Designing a nanobody against an ArsR/SmtB family transcription factor

The target was an ArsR/SmtB family transcription factor from Ezakiella, possibly a single domain of the full protein.

Target sequence: MEEKYIFNEDTVYDFVEMLKALADSSRLKIIHALMDGTLCVSDISEKTGLGQSLVSHHLSILRAVRAVKPRREGKNIFYTIDDDHVKDIFVKGMNHVSHK

The binder was a nanobody (VHH) of 123 residues, numbered sequentially here rather than by an antibody scheme.

Starting sequence: QVQLQESGGGLVQAGGSLRLSCAASERLDDIFAVGWFRQAPGREREFLAQIWLDDDSTYYAESVKDRTTISRDNAKNTVYLEMNNLNADDTGIYFCAAQREPEGLSASGYKYWGQGTQVTVSS

Backbone model:
């Protein structure tokens, strides 16, 4: 149990903030859109049906908890899921509630 | 190596506002984000707000987001915190801090710290 993770006030704080960031249907739709690769705000907006300013707002929340990360290419900013741990949390969570 | 200095603290009336400055001793070129924390007596440091220096995007703790603004002066390496509608629970030492790499929102993720500035809210 303790062998695979660090448990202290700071890691608990960071994990709570990550869970709060994921506890939103719009942000889960954004994560879902990014599961297949890197997208800019306009592509995310199109795939999710969310307005671009709302997508940008949610991306800043997800970035703060390291669920997504940006990459600047010229004038464009692209986003990807931060790492495989975040993908695993999303997939395991969705599978759990699907109970299959 | 980078040194941070807060200013703008002091005595403020309840319902009033604060505006704090965080001046860097050198350019913030290698800094990923600057954040503001506060510490009430006997309490741990509490995250308030963060600004990413690459694009000036911002993030706020839920408890203060409705009355707080973090910003940066494009001409200088100074980050600001404004907070409105202060109450007694806002009393404490306010710190700015910097991250070189994305390390989370908790205080342990910030490597460079100012010495803090006292803010006291009187009723």
């Amino acid at each position: 149990m303790e062998e695979k993770y660090i448990f202290n006030e700071d890691t608990v704080y960071d994990f709570v903030e990550m869970l709060k960031a994921l506890a939103d249907s719009s942000r889960l739709k954004i994560i879902h859109a990014l599961m297949d690769g890197t997208l800019c705000v306009s592509d995310i907006s199109e795939k999710t049906g969310l307005g671009q300013s709302l997508v940008s707002h949610h991306l800043s929340i997800l970035r703060a908890v390291r669920a997504v990360k940006p990459r600047r290419e010229g004038k464009n900013i692209f986003y990807t899921i931060d790492d495989d741990h975040v993908k695993d949390i999303f997939v395991k969570g969705m599978n759990h509630v699907s109970h299959k | 190596q980078v040194q941070l200095q807060e200013s703008g603290g002091g005595l403020v009336q309840a319902g009033g506002s604060l505006r704090l400055s965080c001046a860097a001793s050198e350019r913030l070129d290698d800094i990923f984000a600057v954040g503001w924390f506060r510490q009430a007596p006997g309490r741990e440091r509490e995250f308030l707000a963060q600004i990413w220096l690459d694009d000036d995007s911002t993030y706020y703790a839920e408890s203060v987001k409705d009355r707080t603004t973090i910003s940066r002066d494009n001409a200088k390496n100074t980050v600001y915190l404004e907070m409105n509608n202060l109450n007694a629970d806002d009393t404490g030492i306010y710190f700015c801090a910097a991250q070189r790499e994305p390390e989370g929102l908790s205080a342990s993720g910030y490597k460079y710290w100012g010495q803090g500035t006292q803010v006291t809210v009187s009723s």

The site on the target was mostly helical. It comprised E9, D10, Y13, D14 and E17 in one stretch and S60, I61, R63, A64 and V65 in another, with R66 in a loop and P70 in a strand.

All structures and binding effects described here were computed, not measured. Each step mutated the reference, meaning the best design so far. The first reference was the starting nanobody, which could not be placed reliably on the target.

Step 1. Carrying V34M/S106L, the binder formed a stronger predicted interaction with the target than the reference did. A defined pose emerged, in which L106 in CDR3 lay against the target's E17 and made a backbone hydrogen bond to its D14. M34 in CDR1 had no consistent target contact, although an indirect contribution was possible. Both mutations were carried forward in the new reference.

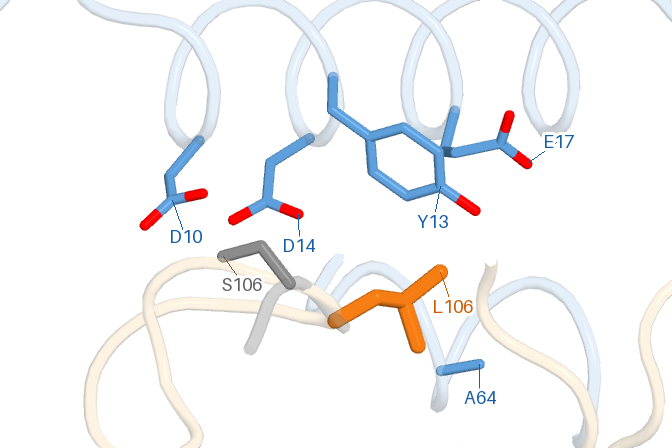
S106L near target D10, Y13, D14, E17 and A64, with the old side chain gray, the new one orange and target residues blue. In every panel, a dashed line is a polar contact in that particular model; a bond that most other predictions lack is treated as absent in the text.

Step 2. Applied to the reference, W52F/G104R was predicted to disfavor binding. W52 in CDR2 had rested against the target's R63 and A64, and the backbone of G104 in CDR3 had hydrogen-bonded to its R66. The variant had no reliable pose. Either the smaller ring or the added positive charge could have been responsible, and the reference stood.

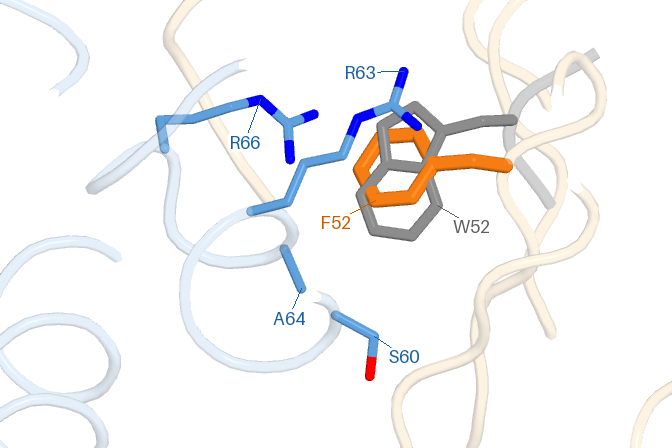
W52F with target S60, R63, A64 and R66.

Step 3. What D54A/P102D/L105D/L106K produced was much weaker predicted binding. The binder's D54 had formed a salt bridge with R63, P102 a backbone hydrogen bond with R66, and L105 had nestled against D14, V65 and R66. All these residues changed along with L106, and the pose became uncertain. Removing a charge pair and putting an aspartate near the acidic D14 were plausible costs, but neither was isolated.

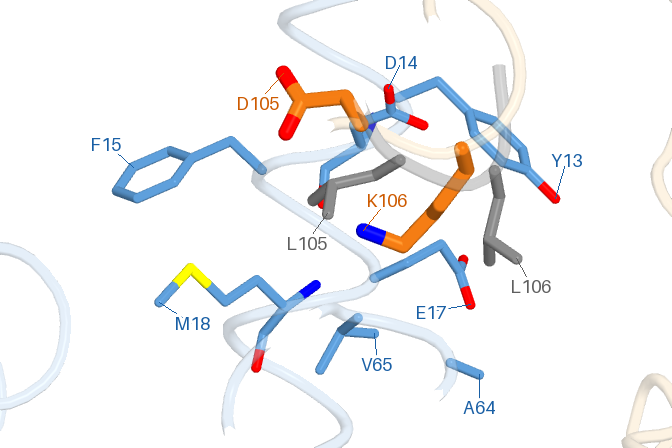
L106K and L105D, overlaid on the earlier pose, with target Y13, D14, F15, E17, M18, A64 and V65.

Step 4. Introducing E103P/G104R into the binder greatly decreased its predicted affinity. E103 in CDR3 had only grazed the target's R66, while G104 had hydrogen-bonded to it. No dependable pose remained. Adding a proline and removing the adjacent glycine restricts a backbone, which may not have suited the loop as it then sat.

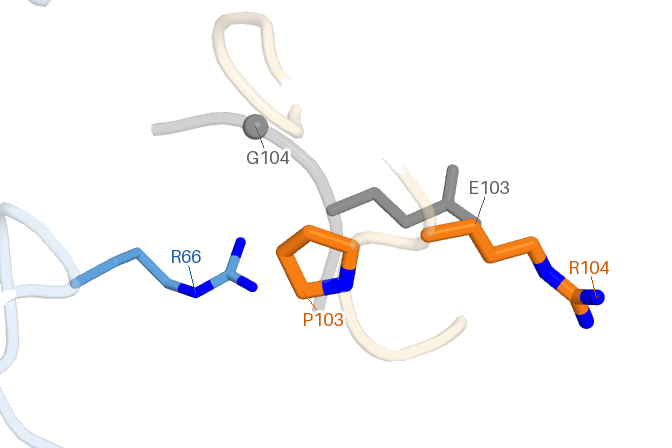
G104R and E103P, overlaid on the earlier pose, beside target R66.

Step 5. With G104R alone, the binder's modelled interaction was weaker than that of the reference, and its pose was unresolved. This mutation was therefore enough to cause a loss in this background. The glycine's backbone had bonded to the target's R66, so an arginine in the same arrangement may have brought two positive charges together or distorted the loop.

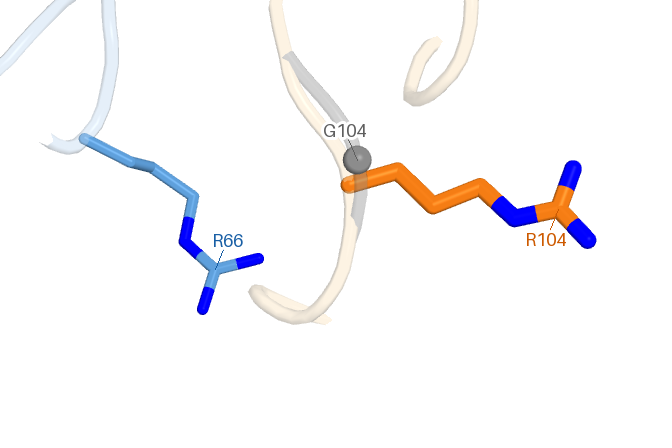
G104R beside target R66.

Step 6. D54P/L106T was predicted to disfavor binding strongly. Proline could not replace the salt bridge from the binder's D54 to R63, and threonine offered less nonpolar surface than the leucine that had lain against E17. With no trustworthy pose for the variant, the two effects could not be separated.

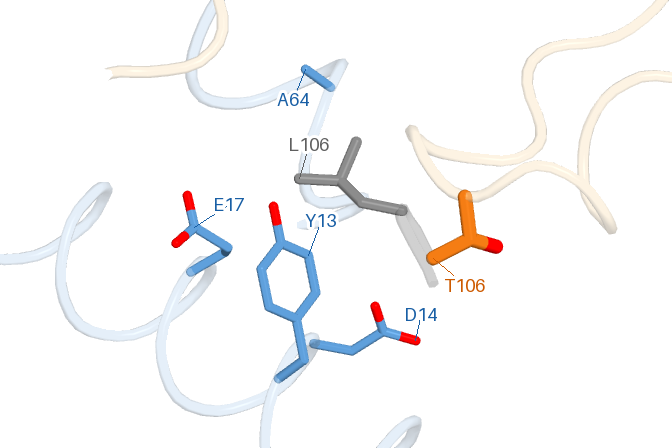
L106T with target Y13, D14, E17 and A64.

Step 7. F32Y/W52F/G104R/L106S produced much tighter predicted binding, and the pose shifted. In CDR1, F32 had made no lasting contact, whereas Y32 lay along the target's R63 and hydrogen-bonded to it. F52 retained the contacts with R63 and A64. R104 formed a salt bridge with D14, though it remained near the like-charged R66. S106, the starting residue restored, touched D10 and Y13 and bonded to D14 through both backbone and side chain. Elsewhere, the binder's T58 and Y59 gained hydrogen bonds to S60 and E17, respectively, and L105 moved from lying against D14 to lying against E17. The D55 salt bridge to target R72 and the P102 bond to R66 disappeared. Since W52F/G104R had lost ground in step 2, F32Y, L106S or both evidently changed the context, perhaps by favoring a pose that gave the arginine an acidic partner. All four mutations entered the new reference.

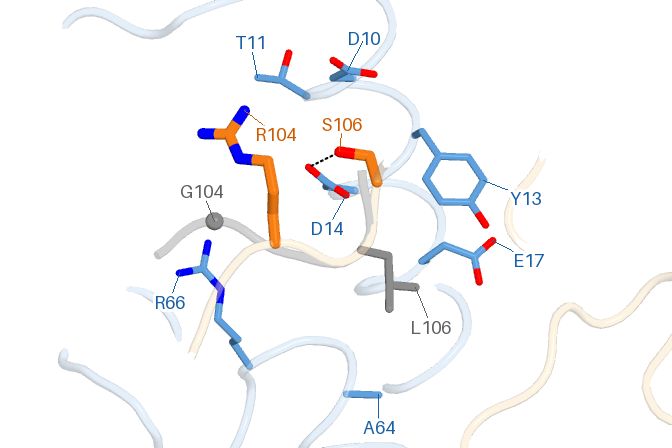
L106S and G104R with target D10, T11, Y13, D14, E17, A64 and R66.

Step 8. Introducing Y32L/S57I/R104G/S108G sharply decreased predicted affinity. L32 only brushed the target's R63, G104 gave up the salt bridge to D14, and G108 in CDR3 lost the serine's hydrogen bond to D10. I57 in CDR2 touched S60 as the serine had. The binder's T58 lost its bond to S60, while framework E44 gained contact with E9. The combined loss of polar contacts probably explained the decline.

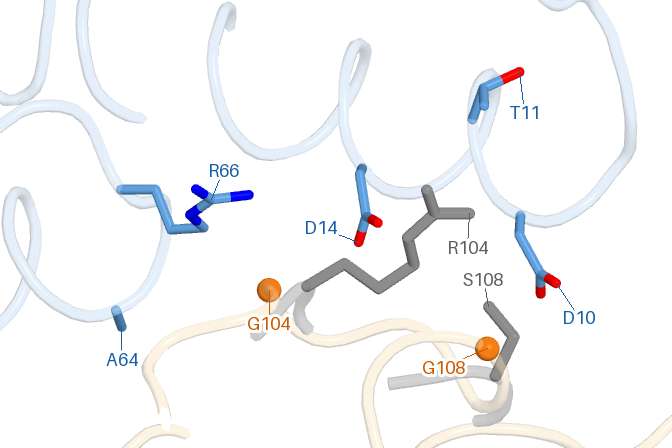
R104G and S108G with target D10, T11, D14, A64 and R66.

Step 9. Carrying L105Y, the binder had a far weaker computed interaction than the reference. L105 had sat against the target's E17 with its backbone bonded to D14, but the tyrosine variant could not be placed with confidence. A large, rigid ring may have fitted poorly in a space that suited leucine.

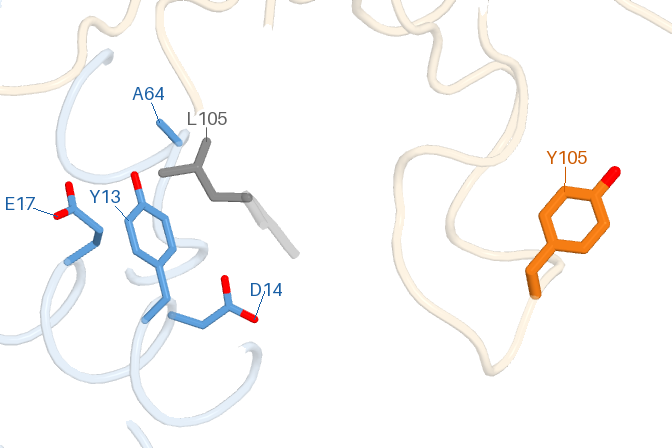
L105Y, overlaid on the earlier pose, with target Y13, D14, E17 and A64.

Step 10. Applied to the reference, Y32L/D55P/Y59I/L105F heavily disfavored modelled binding. Y32 and D55 had held the target's R63 by a hydrogen bond and a salt bridge. Y59 in CDR2 had bonded to E17 while covering I61 and A64. Their replacements lacked the polar side-chain groups for those bonds, and position 105 again received a ring. No clear pose survived, and no single mutation could be blamed.

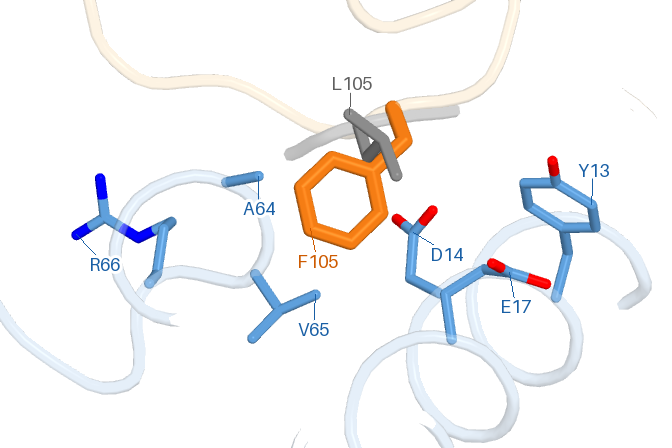
L105F with target Y13, D14, E17, A64, V65 and R66.

Step 11. What T58V produced was essentially unaltered predicted binding. This CDR2 position bonded to the target's S60 through its backbone, which the similarly shaped valine also did, so the threonine hydroxyl appeared dispensable. The L105 backbone bond to D14 and the close contact of S108 with D10 dropped out without evident cost. The reference kept T58.

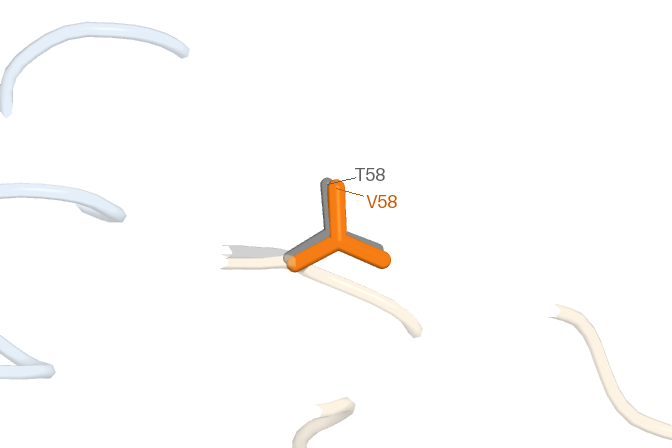
T58V, with no target residue near enough to be drawn.

Step 12. Introducing D55E/S106Y greatly lowered predicted affinity and left the pose in doubt. The binder's D55 had paired with R63, and glutamate kept that charge on a longer side chain. S106 had fitted closely among D10, Y13 and D14, where tyrosine may have been too bulky in this pose. Either change could have contributed.

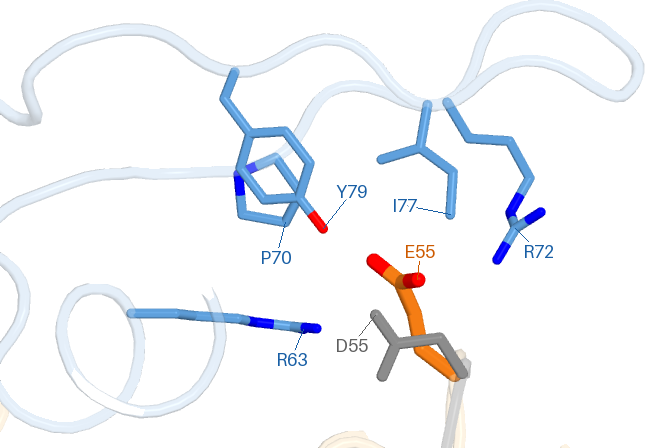
D55E, overlaid on the earlier pose, with target R63, P70, R72, I77 and Y79.

Step 13. Carrying E103P, the binder formed a much stronger predicted interaction than the reference. E103 had just skimmed the target's R66, and P103 skimmed A64 and R66, so its own contacts explained little. Nearby, R104 settled against R66 and S108 gained a backbone hydrogen bond to D10, while T58 lost its bond to S60. Proline may have stiffened CDR3 in a shape suited to the shifted pose, unlike in step 4, where the surrounding sequence differed. This variant became the reference.

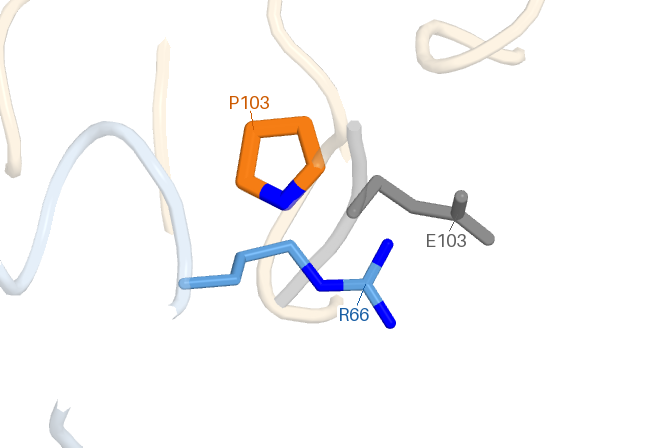
E103P beside target R66.

Step 14. Applied to the reference, L105Q was predicted to disfavor binding markedly. Glutamine still lay against the target's E17 and added a hydrogen bond to the backbone of A64, but the backbone bond to D14 was gone. The binder also lost the contact of framework F47 with Y13 and the S108 backbone bond to D10. Because the D14 bond had been expendable in step 11, the likelier cause was the loss of leucine's nonpolar fit.

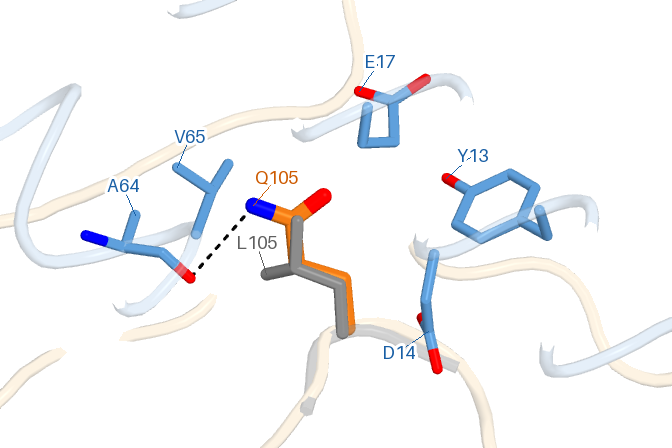
L105Q with target Y13, D14, E17, A64 and V65.

Step 15. Y32R/P102K/P103W/L105G gave far weaker modelled binding and no settled pose. The binder's P102 and P103 had made only glancing contacts around R66, but replacing them and putting glycine at 105 probably loosened CDR3. The variant also lost the leucine against E17 and placed a positive charge where Y32 had bonded to R63. Their individual costs were unknown.

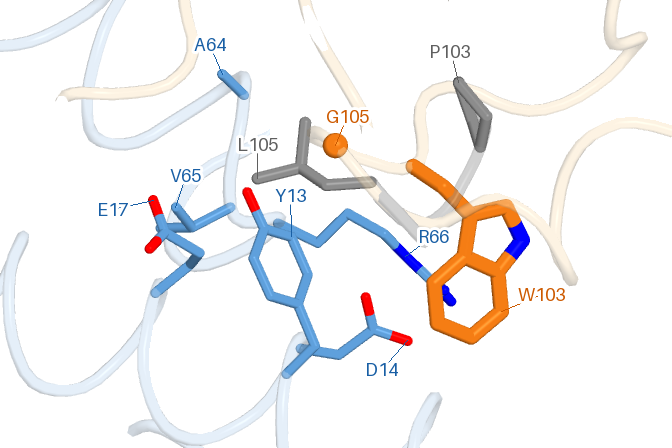
P103W and L105G, overlaid on the earlier pose, with target Y13, D14, E17, A64, V65 and R66.

Step 16. Introducing F52M/D55H/P102K/P103E decreased predicted affinity by a large margin. It removed the ring lying against the target's R63 and A64, one acidic partner of R63, and both prolines near R66. The pose became unreliable. P103E undid the favorable mutation of step 13, but the other changes may also have mattered.

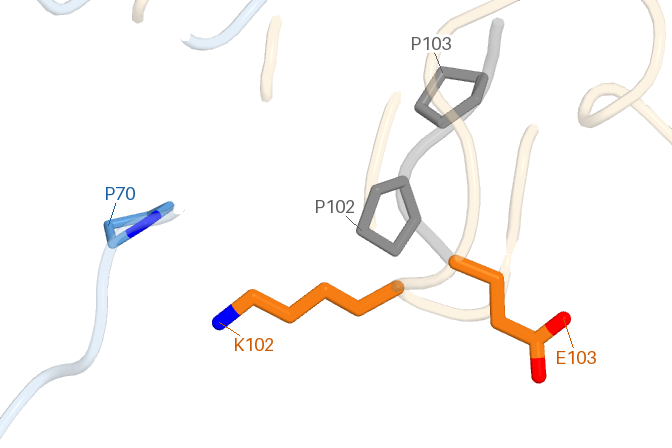
P102K and P103E, overlaid on the earlier pose, with target P70.

The best design overall came from step 13. It differed from the start by F32Y/V34M/W52F/E103P/G104R, with a confidently modelled interface and far better predicted binding.

Final sequence: QVQLQESGGGLVQAGGSLRLSCAASERLDDIYAMGWFRQAPGREREFLAQIFLDDDSTYYAESVKDRTTISRDNAKNTVYLEMNNLNADDTGIYFCAAQREPPRLSASGYKYWGQGTQVTVSS

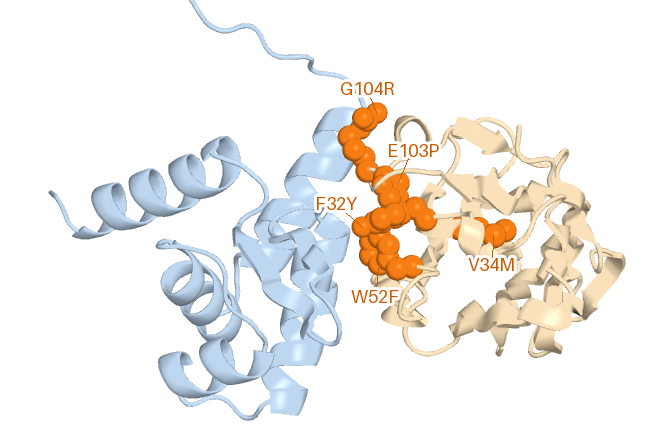
The final complex, with the target pale blue, the binder pale orange and side chains that differ from the start as orange spheres.

The predictions favored a binder that met both charged regions of the site. Around the target's R63, they favored acidic residues at binder positions 54 and 55, a hydrogen-bonding tyrosine at 32 and an aromatic ring at 52. Along the acidic helix, they favored R104 paired with D14 and small hydroxyl side chains at 106 and 108, bonding to D14 and D10. Binder Y59 linked E17 to I61 and A64, and F47 lay against Y13. Most of these preferences were inferred from contacts and combined mutations.

Single mutations gave the firmest evidence, favoring leucine at 105 and, in the later pose, proline at 103, while 58 accepted threonine or valine. The predictions argued against aromatic or polar replacements for L105, against stripping R63 of its partners, and against placing arginine at 104 in a pose that left it beside R66 without an acidic partner.